The starting design is a nanobody modelled against a 2'-5' RNA ligase from Methanomicrobiales.

Target sequence: MTDGIAIDIALIPPDAVLEAAILINRTMNAKSENPVIRLGKETALPHISLAMGAVSEKDLPALGTILDDIAADALPLDIFPDEIVTVATGTGDRVSGLNIERTNRLLELHTTIMRAAEPFFLPRATAEMVAREPGGAVTPFTCDYCTGYPEKAAYERFSPHITLGYGEAGTGTDRSLFPCMIRCTTLAVCHLGNNCTCERILSRHTAPGSLRRP

Starting binder: QVQLQESGGGLVQAGGSLRLSCTTSGLTSGILIVSWFRQAPGEEREFVGAIARRRGFTDYADSVKGRFTISRDNAKNTFYLQMNSLKTEDTAVYYCAADGEDSEGNGRGADYWGQGTQVTVSS

Folding the sequences together gives this model.
Amino acid sequence: MTDGIAIDIALIPPDAVLEAAILINRTMNAKSENPVIRLGKETALPHISLAMGAVSEKDLPALGTILDDIAADALPLDIFPDEIVTVATGTGDRVSGLNIERTNRLLELHTTIMRAAEPFFLPRATAEMVAREPGGAVTPFTCDYCTGYPEKAAYERFSPHITLGYGEAGTGTDRSLFPCMIRCTTLAVCHLGNNCTCERILSRHTAPGSLRRP
Amino acid sequence: QVQLQESGGGLVQAGGSLRLSCTTSGLTSGILIVSWFRQAPGEEREFVGAIARRRGFTDYADSVKGRFTISRDNAKNTFYLQMNSLKTEDTAVYYCAADGEDSEGNGRGADYWGQGTQVTVSS
Repeated sequence: MTDGIAIDIALIPPDAVLEAAILINRTMNAKSENPVIRLGKETALPHISLAMGAVSEKDLPALGTILDDIAADALPLDIFPDEIVTVATGTGDRVSGLNIERTNRLLELHTTIMRAAEPFFLPRATAEMVAREPGGAVTPFTCDYCTGYPEKAAYERFSPHITLGYGEAGTGTDRSLFPCMIRCTTLAVCHLGNNCTCERILSRHTAPGSLRRP
Repeated sequence: QVQLQESGGGLVQAGGSLRLSCTTSGLTSGILIVSWFRQAPGEEREFVGAIARRRGFTDYADSVKGRFTISRDNAKNTFYLQMNSLKTEDTAVYYCAADGEDSEGNGRGADYWGQGTQVTVSS
């Protein structure tokens, strides 16, 4: 097995947060002429990216063993939602997300994961490596963002968030749909989907004693 | 397989109220969100509002916010759209829709739709 696979190593929030993110995403999509992301509980999951890159499929077991050790030390981890914001991408598209406070503990986890995973990263993420919807294409943005993640989005540039969708979150979109603190118990390796979604969970990593859930 | 059936439509005077029902059946335990849409003749379908089945979170289109309320009765597998202060521009066929994780063959966010119920608001 020598083929590359694009991955996102992420925290997967609990059901209440997943449901809130999905509700907001579906209302944004219903107002949009061209919905881009459809969040769900099984595919394209709401998540907090901690590392992103392409790896050899053969290396997934070794990476998984490393992530088990990291999870045992770092989880459970409390994260703190800030505000829902809308930002423009380089192409002029608008993306809305829930910003997460960049605490020392979250930054340490991000940094630890990046240092452990980056040696496995292939030089480029290609469209073939990305999870595809039936009949779907892979945007150049997805490949470029994944390839460039260590330089553009990691370490001092790390800006944790949950992406809610493309478009403006409505003025009535209520931050109070999210709790003031989210307890995260699950670190996941996800197959990266188009537009940098967490298309499907490949493996879950939890602290010892919490493994019974998945 | 989820089936949805709307009821409660009819003719109502402007300023009046009407309550629509959406009864769900089949594999309803996998429903994540129930939404209401409407479509007037010659217009595109318009989002009205949505409710998360388990937690009861709601959201609404700006055009109906403050006038319409979505609620649920999970014991009856029924979702309600309470429409108050109706205006002639609220005239449309109203549809309920469900998004769930239990769709055959795709398993994710599949849409199920009712057949719609006519609401006519007279001046």

Residues are numbered sequentially along each chain, not by an antibody scheme. All structures and outcomes are computed rather than measured, with each effect inferred by comparing predicted interfaces.

The binder lies along a target helix. Its CDR1 and CDR2 loops cover the target's Ala16 to Thr27, while framework residues Phe37 and Phe47 rest on the target's Ala30. CDR3 reaches a neighbouring loop, where the binder's Asp99 and Asp111 pair with the target's Arg38. Below, substituted residues are always the binder's, and the residues they touch are the target's.

Round 1 changes leucine 32 to tyrosine, aspartate 99 to alanine and glycine 109 to aspartate. Leu32 rests on Lys41, Asp99 forms salt bridges with Arg26 and Arg38, and Gly109 makes a backbone hydrogen bond to Arg38. The predicted outcome is a loss of affinity. Tyr32 and Ala99 only graze the helix. Asp109 pairs with Arg26, apparently too little to replace what is lost.

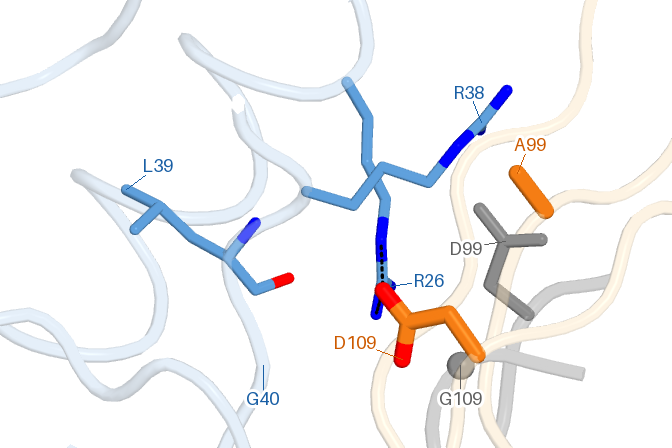
Asp109 and Ala99 near the target's Arg26 and Arg38, with old side chains gray, new ones orange and target residues blue. Each close-up shows one of several predicted models, with close polar atoms joined by dashes; only those that persist from model to model count as bonds in the text.

Round 2 takes arginine 54 to phenylalanine, arginine 55 to tryptophan and phenylalanine 57 to tyrosine. Arg54 pairs with Glu19, Arg55 touches Ala16, and Phe57 covers Ala20, Leu23 and Leu177. Modelled with the target, the variant seems a far weaker binder. It has no reliable placement, perhaps because two positive charges vanish beside an acidic patch.

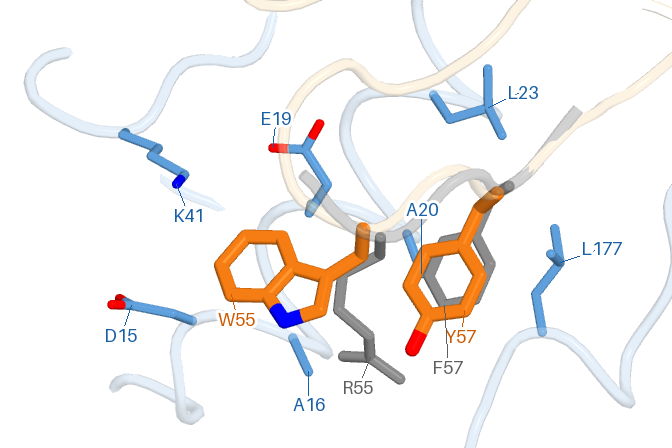
Tyr57 and Trp55 with the target's Ala16, Glu19, Leu23 and Leu177.

Round 3 substitutes alanine 50 to valine, aspartate 99 to asparagine and alanine 110 to proline. Ala50 skims Leu23 and Thr27, Asp99 holds both arginines, and Ala110 brushes Arg38. This binder is predicted to be a much weaker hit than the running best. It shifts, no new residue keeps a stable contact, and its Arg54 leaves Glu19. Asparagine has aspartate's shape without its charge, which may contribute.

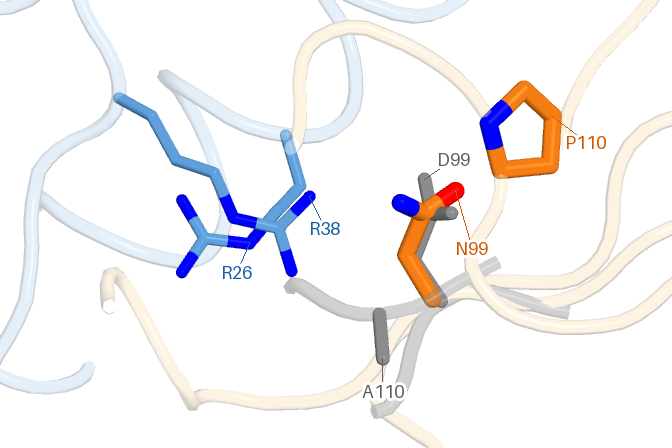
Asn99 and Pro110, overlaid with the old binder, and the target's Arg26 and Arg38.

Round 4 changes isoleucine 33 to tyrosine and arginine 55 to methionine. Ile33 nestles against Ile22, Leu23 and Arg26, and Arg55 against Ala16. For predicted binding, the pair is highly detrimental. The complex becomes uncertain, and a bulky ring may not fit where isoleucine does.

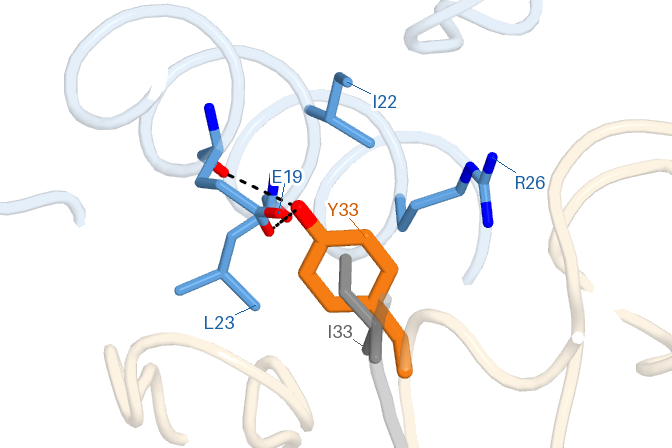
Tyr33 with the target's Ile22, Leu23 and Arg26.

Round 5 takes alanine 50, lightly touching Leu23 and Thr27, to tyrosine, and aspartate 99, the arginines' partner, to glutamine. The computed effect is strongly unfavorable. No dependable arrangement emerges; crowding at the helix and the missing charge are both plausible causes.

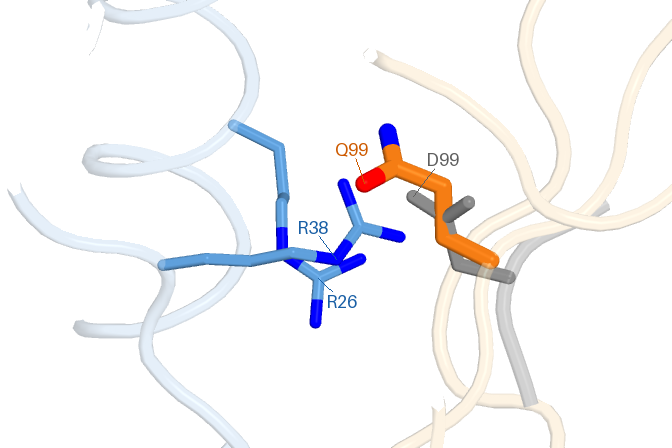
Gln99, laid onto the earlier pose, with the target's Arg26 and Arg38.

Round 6 changes phenylalanine 57, on Ala20, Leu23 and Leu177, to glutamate, and glycine 107, which has no lasting contact, to alanine. The prediction is a large loss of affinity. The binder cannot be placed with confidence, possibly because a charge suits this hydrophobic patch poorly.

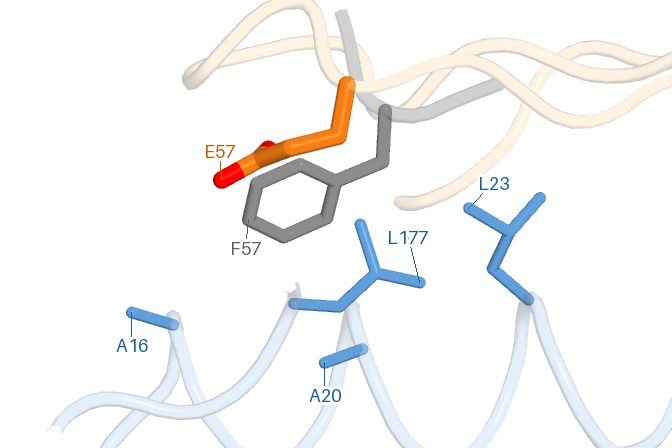
Glu57 with the target's Ala20, Leu23 and Leu177.

Round 7 substitutes arginine 55, on Ala16, to alanine, and aspartate 99, bridging Arg26 and Arg38, to serine. In the model, this variant appears to bind far more weakly. Its position is unresolved. Every replacement of Asp99 so far removes the charge and fares worse, though always alongside other substitutions.

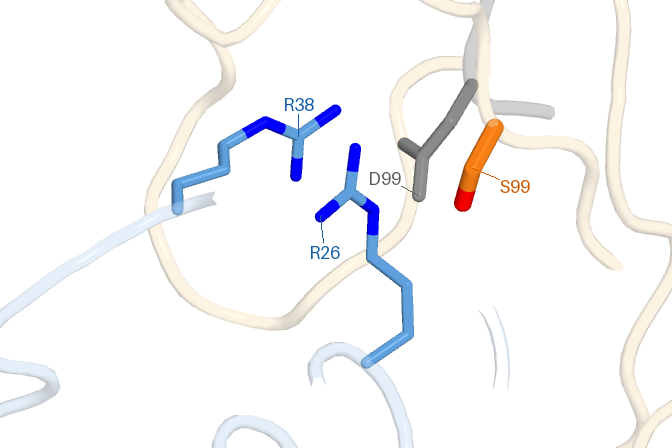
Ser99 with the target's Arg26 and Arg38.

Round 8 takes arginine 55, again from Ala16, to asparagine, and aspartate 59, which hydrogen-bonds to Thr27, to tyrosine. The result is a far weaker predicted hit than the running best. No trustworthy pose remains, and tyrosine may be too long to reproduce the hydrogen bond.

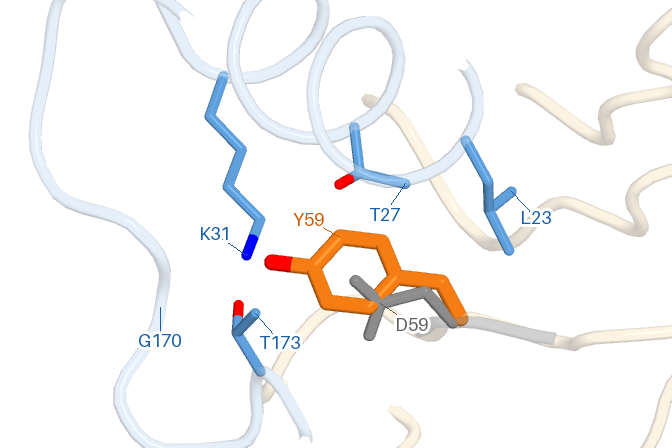
Tyr59, laid onto the earlier pose, with the target's Leu23, Thr27 and Lys31.

Round 9 changes isoleucine 33, on Ile22, Leu23 and Arg26, to glutamate, and aspartate 59, on Thr27, to asparagine. These substitutions are expected to be very detrimental to binding. The placement is unreliable. Asparagine can still hydrogen-bond, so a charge against Ile22 and Leu23 is the likelier suspect.

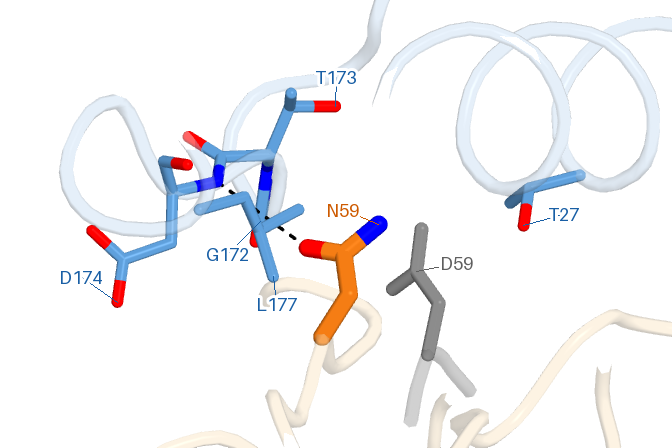
Asn59 with the target's Thr27 and Thr173.

Round 10 takes isoleucine 33 to tyrosine, alanine 50 to phenylalanine and glycine 109 to serine. The first two meet the helix around Leu23, and Gly109 bonds to Arg38. The modelled effect is sharply unfavorable. The binder finds no settled position, perhaps because two added rings crowd the helix.

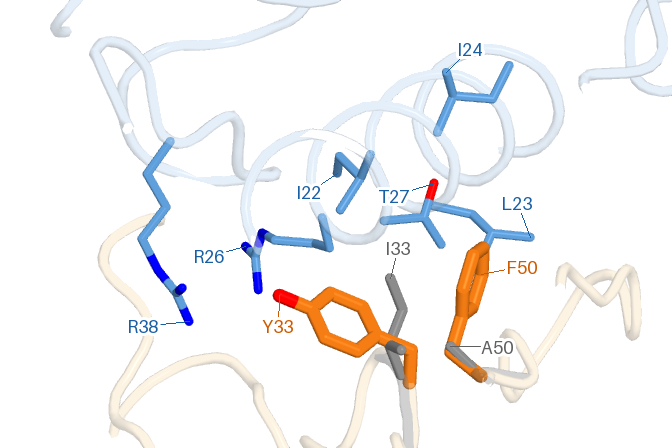
Tyr33 and Phe50, laid onto the earlier pose, with the target's Ile22, Leu23 and Thr27.

Round 11 changes phenylalanine 57 to tyrosine and glutamate 104 to arginine. Phe57 covers Ala20, Leu23 and Leu177, while Glu104 has no regular partner. The predicted outcome is a gain of affinity, and the variant becomes the running best. The binder shifts, and Tyr57 lies on Glu19, Ala20 and Leu177. Arg104 forms salt bridges with Glu133 and Glu199, makes a backbone hydrogen bond to Arg26, and touches Arg38, Thr43 and Ala44. The binder's Arg55 now pairs with Glu19. Better charge matching probably helps, but neither substitution is tested alone.

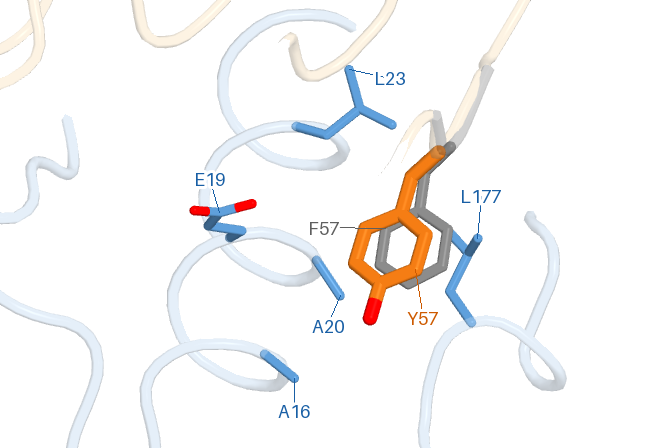
Tyr57 with the target's Glu19, Ala20 and Leu177.

Round 12 substitutes glycine 105 to leucine and glycine 107 to proline. Gly105 skims Arg26 and Arg38, and Gly107 skims Asn29, Pro35 and Arg38. The modelled variant seems a far weaker binder. Both new residues remain peripheral, and the binder's Arg104 loses Glu199. Replacing two flexible glycines may restrict how CDR3 lies.

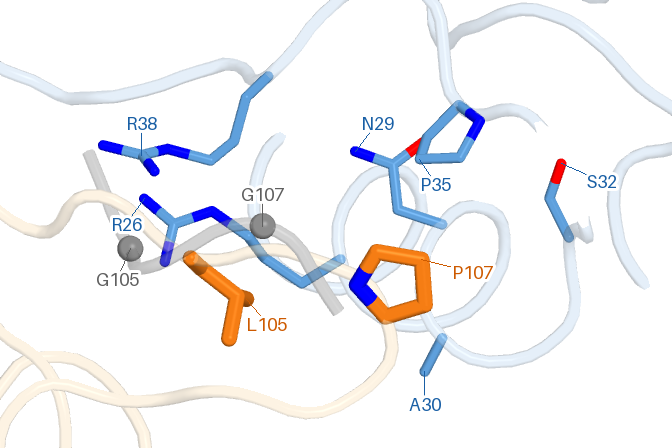
Pro107 and Leu105, overlaid with the old binder, and the target's Asn29, Pro35 and Arg38.

Round 13 again takes glycine 105 to leucine and glycine 107 to proline, and adds alanine 52 to threonine. Like the glycines, Ala52 makes only glancing contact, in its case with Glu19 and Leu23. This binder is predicted to be a stronger hit than the running best, and all three substitutions carry forward. Thr52 hydrogen-bonds to Glu19 and presses on Leu23, while Leu105 and Pro107 hardly engage. The binder's Arg54 and Arg104 lose their salt bridges to Glu19 and Glu133, respectively. Thr52 is the only difference from round 12, so it accounts for the reversal, probably by offering a hydroxyl to the acid and a methyl to the leucine.

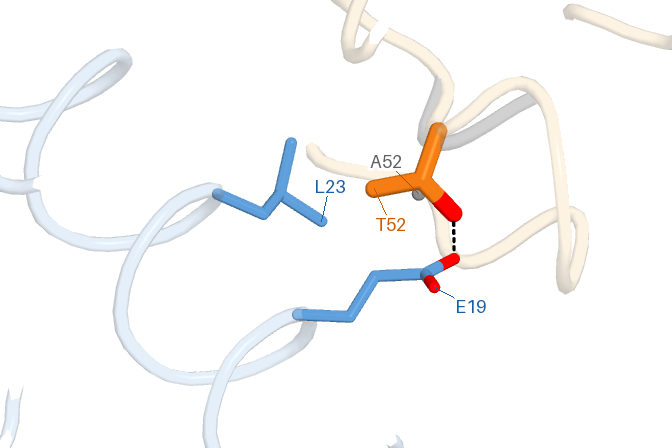
Thr52 with the target's Glu19 and Leu23.

Round 14 changes serine 103 to glutamate and asparagine 106 to isoleucine. Ser103 touches Arg38 and hydrogen-bonds to Thr43, and Asn106 makes a backbone hydrogen bond to Arg38. For predicted binding, the pair is detrimental. Neither replacement holds a contact, and the binder's Arg55 loses its salt bridge to Glu19. CDR3 forms other bonds, which apparently do not compensate.

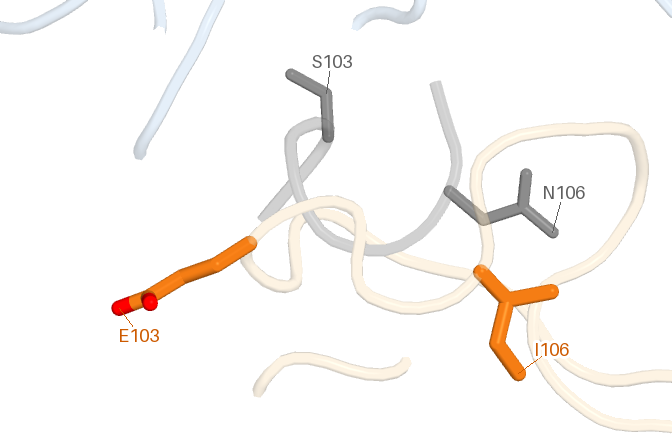
Glu103 and Ile106, overlaid with the old binder, with no target residue close enough to draw.

Round 15 takes tyrosine 57, on Glu19, Ala20 and Leu177, to leucine, and glutamate 101, against Lys41 and the like-charged Glu42, to proline. The computed effect is strongly unfavorable. Pro101 gains backbone hydrogen bonds with Lys41 and Glu42, but Leu57 no longer reaches Glu19, and the binder's Phe47 leaves Lys31. Reduced helix coverage may contribute, though the contacts hardly explain so large a drop.

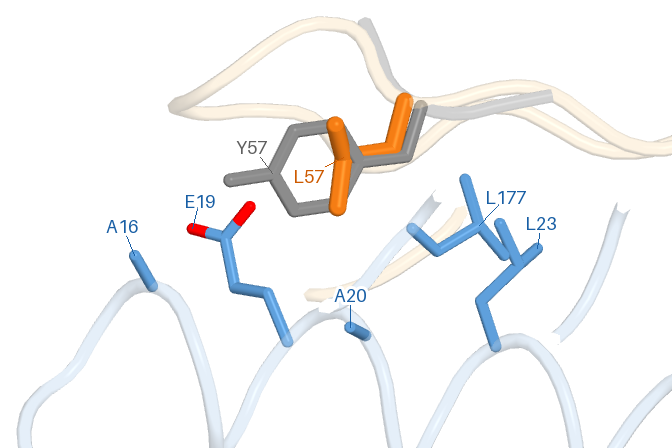
Leu57 with the target's Glu19, Ala20 and Leu177.

Round 16 substitutes arginine 55 to tryptophan, glutamate 101 to glutamine and arginine 108 to glutamine. Arg55 pairs with Asp15 and Glu19, Glu101 touches Lys41 and Glu42, and Arg108 brushes Asn34 and Pro35. A large loss of affinity is predicted. Trp55 still hydrogen-bonds to both acids but cannot form salt bridges, a likely cost. Gln101 keeps only Glu42, and Gln108 stays marginal.

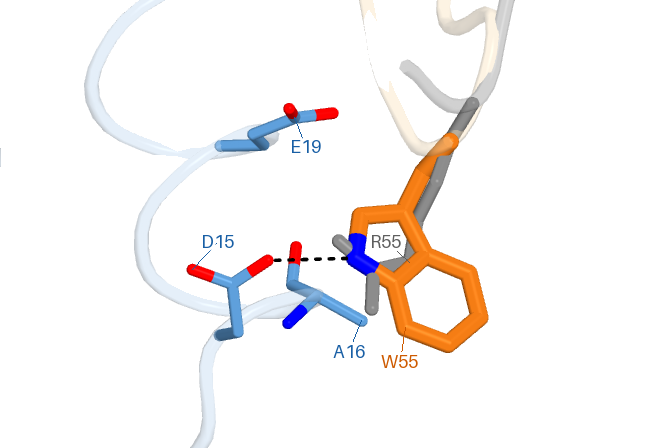
Trp55 with the target's Asp15, Ala16 and Glu19.

Round 17 changes isoleucine 33 to alanine, tyrosine 57 to phenylalanine and serine 103 to alanine. Ile33 and Tyr57 lie on the helix, and Ser103 bonds to Thr43. In the model, the variant appears a far weaker binder. Its placement is uncertain, plausibly because hydrophobic packing and a hydrogen bond disappear together.

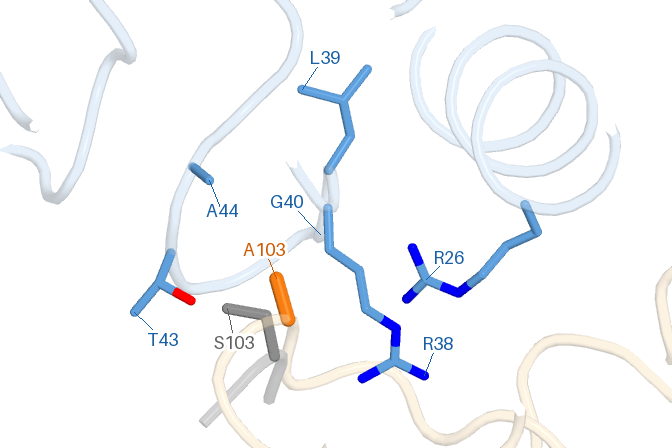
Ala103 with the target's Arg38 and Thr43.

The overall best is the round 13 design, carrying Thr52, Tyr57, Arg104, Leu105 and Pro107. Its interface is confidently modelled, and it is predicted to bind far better than the start.

Final binder: QVQLQESGGGLVQAGGSLRLSCTTSGLTSGILIVSWFRQAPGEEREFVGAITRRRGYTDYADSVKGRFTISRDNAKNTFYLQMNSLKTEDTAVYYCAADGEDSRLNPRGADYWGQGTQVTVSS

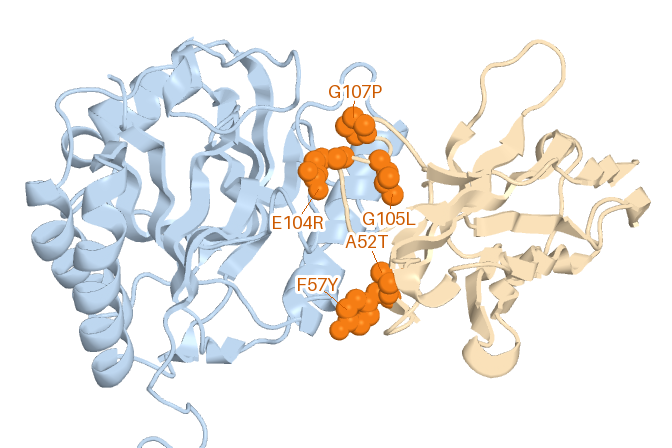
The final complex, with the target pale blue, the binder pale orange and side chains that differ from the start as orange spheres.

The predictions favor a binder that covers the target's helix with close-fitting hydrophobic side chains: isoleucine at binder position 33, an aromatic ring at 57, and the framework phenylalanines at 37 and 47. At the helix's acidic end, they favor threonine at 52, the best-isolated gain, and arginine at 55 to meet the target's Asp15 and Glu19. The target's Arg26 and Arg38 suit aspartates at binder positions 99 and 111. Small polar residues at 59 and 103 supply hydrogen bonds to the target's Thr27 and Thr43, and arginine at 104 reaches toward its Glu133.

The predictions discourage bulky rings at binder positions 33 and 50, acids at 33 and 57, removing the charge at 55 or 99, and the Leu105 and Pro107 pair without Thr52. Because the substitutions come in groups, most of these single-position lessons remain inferences.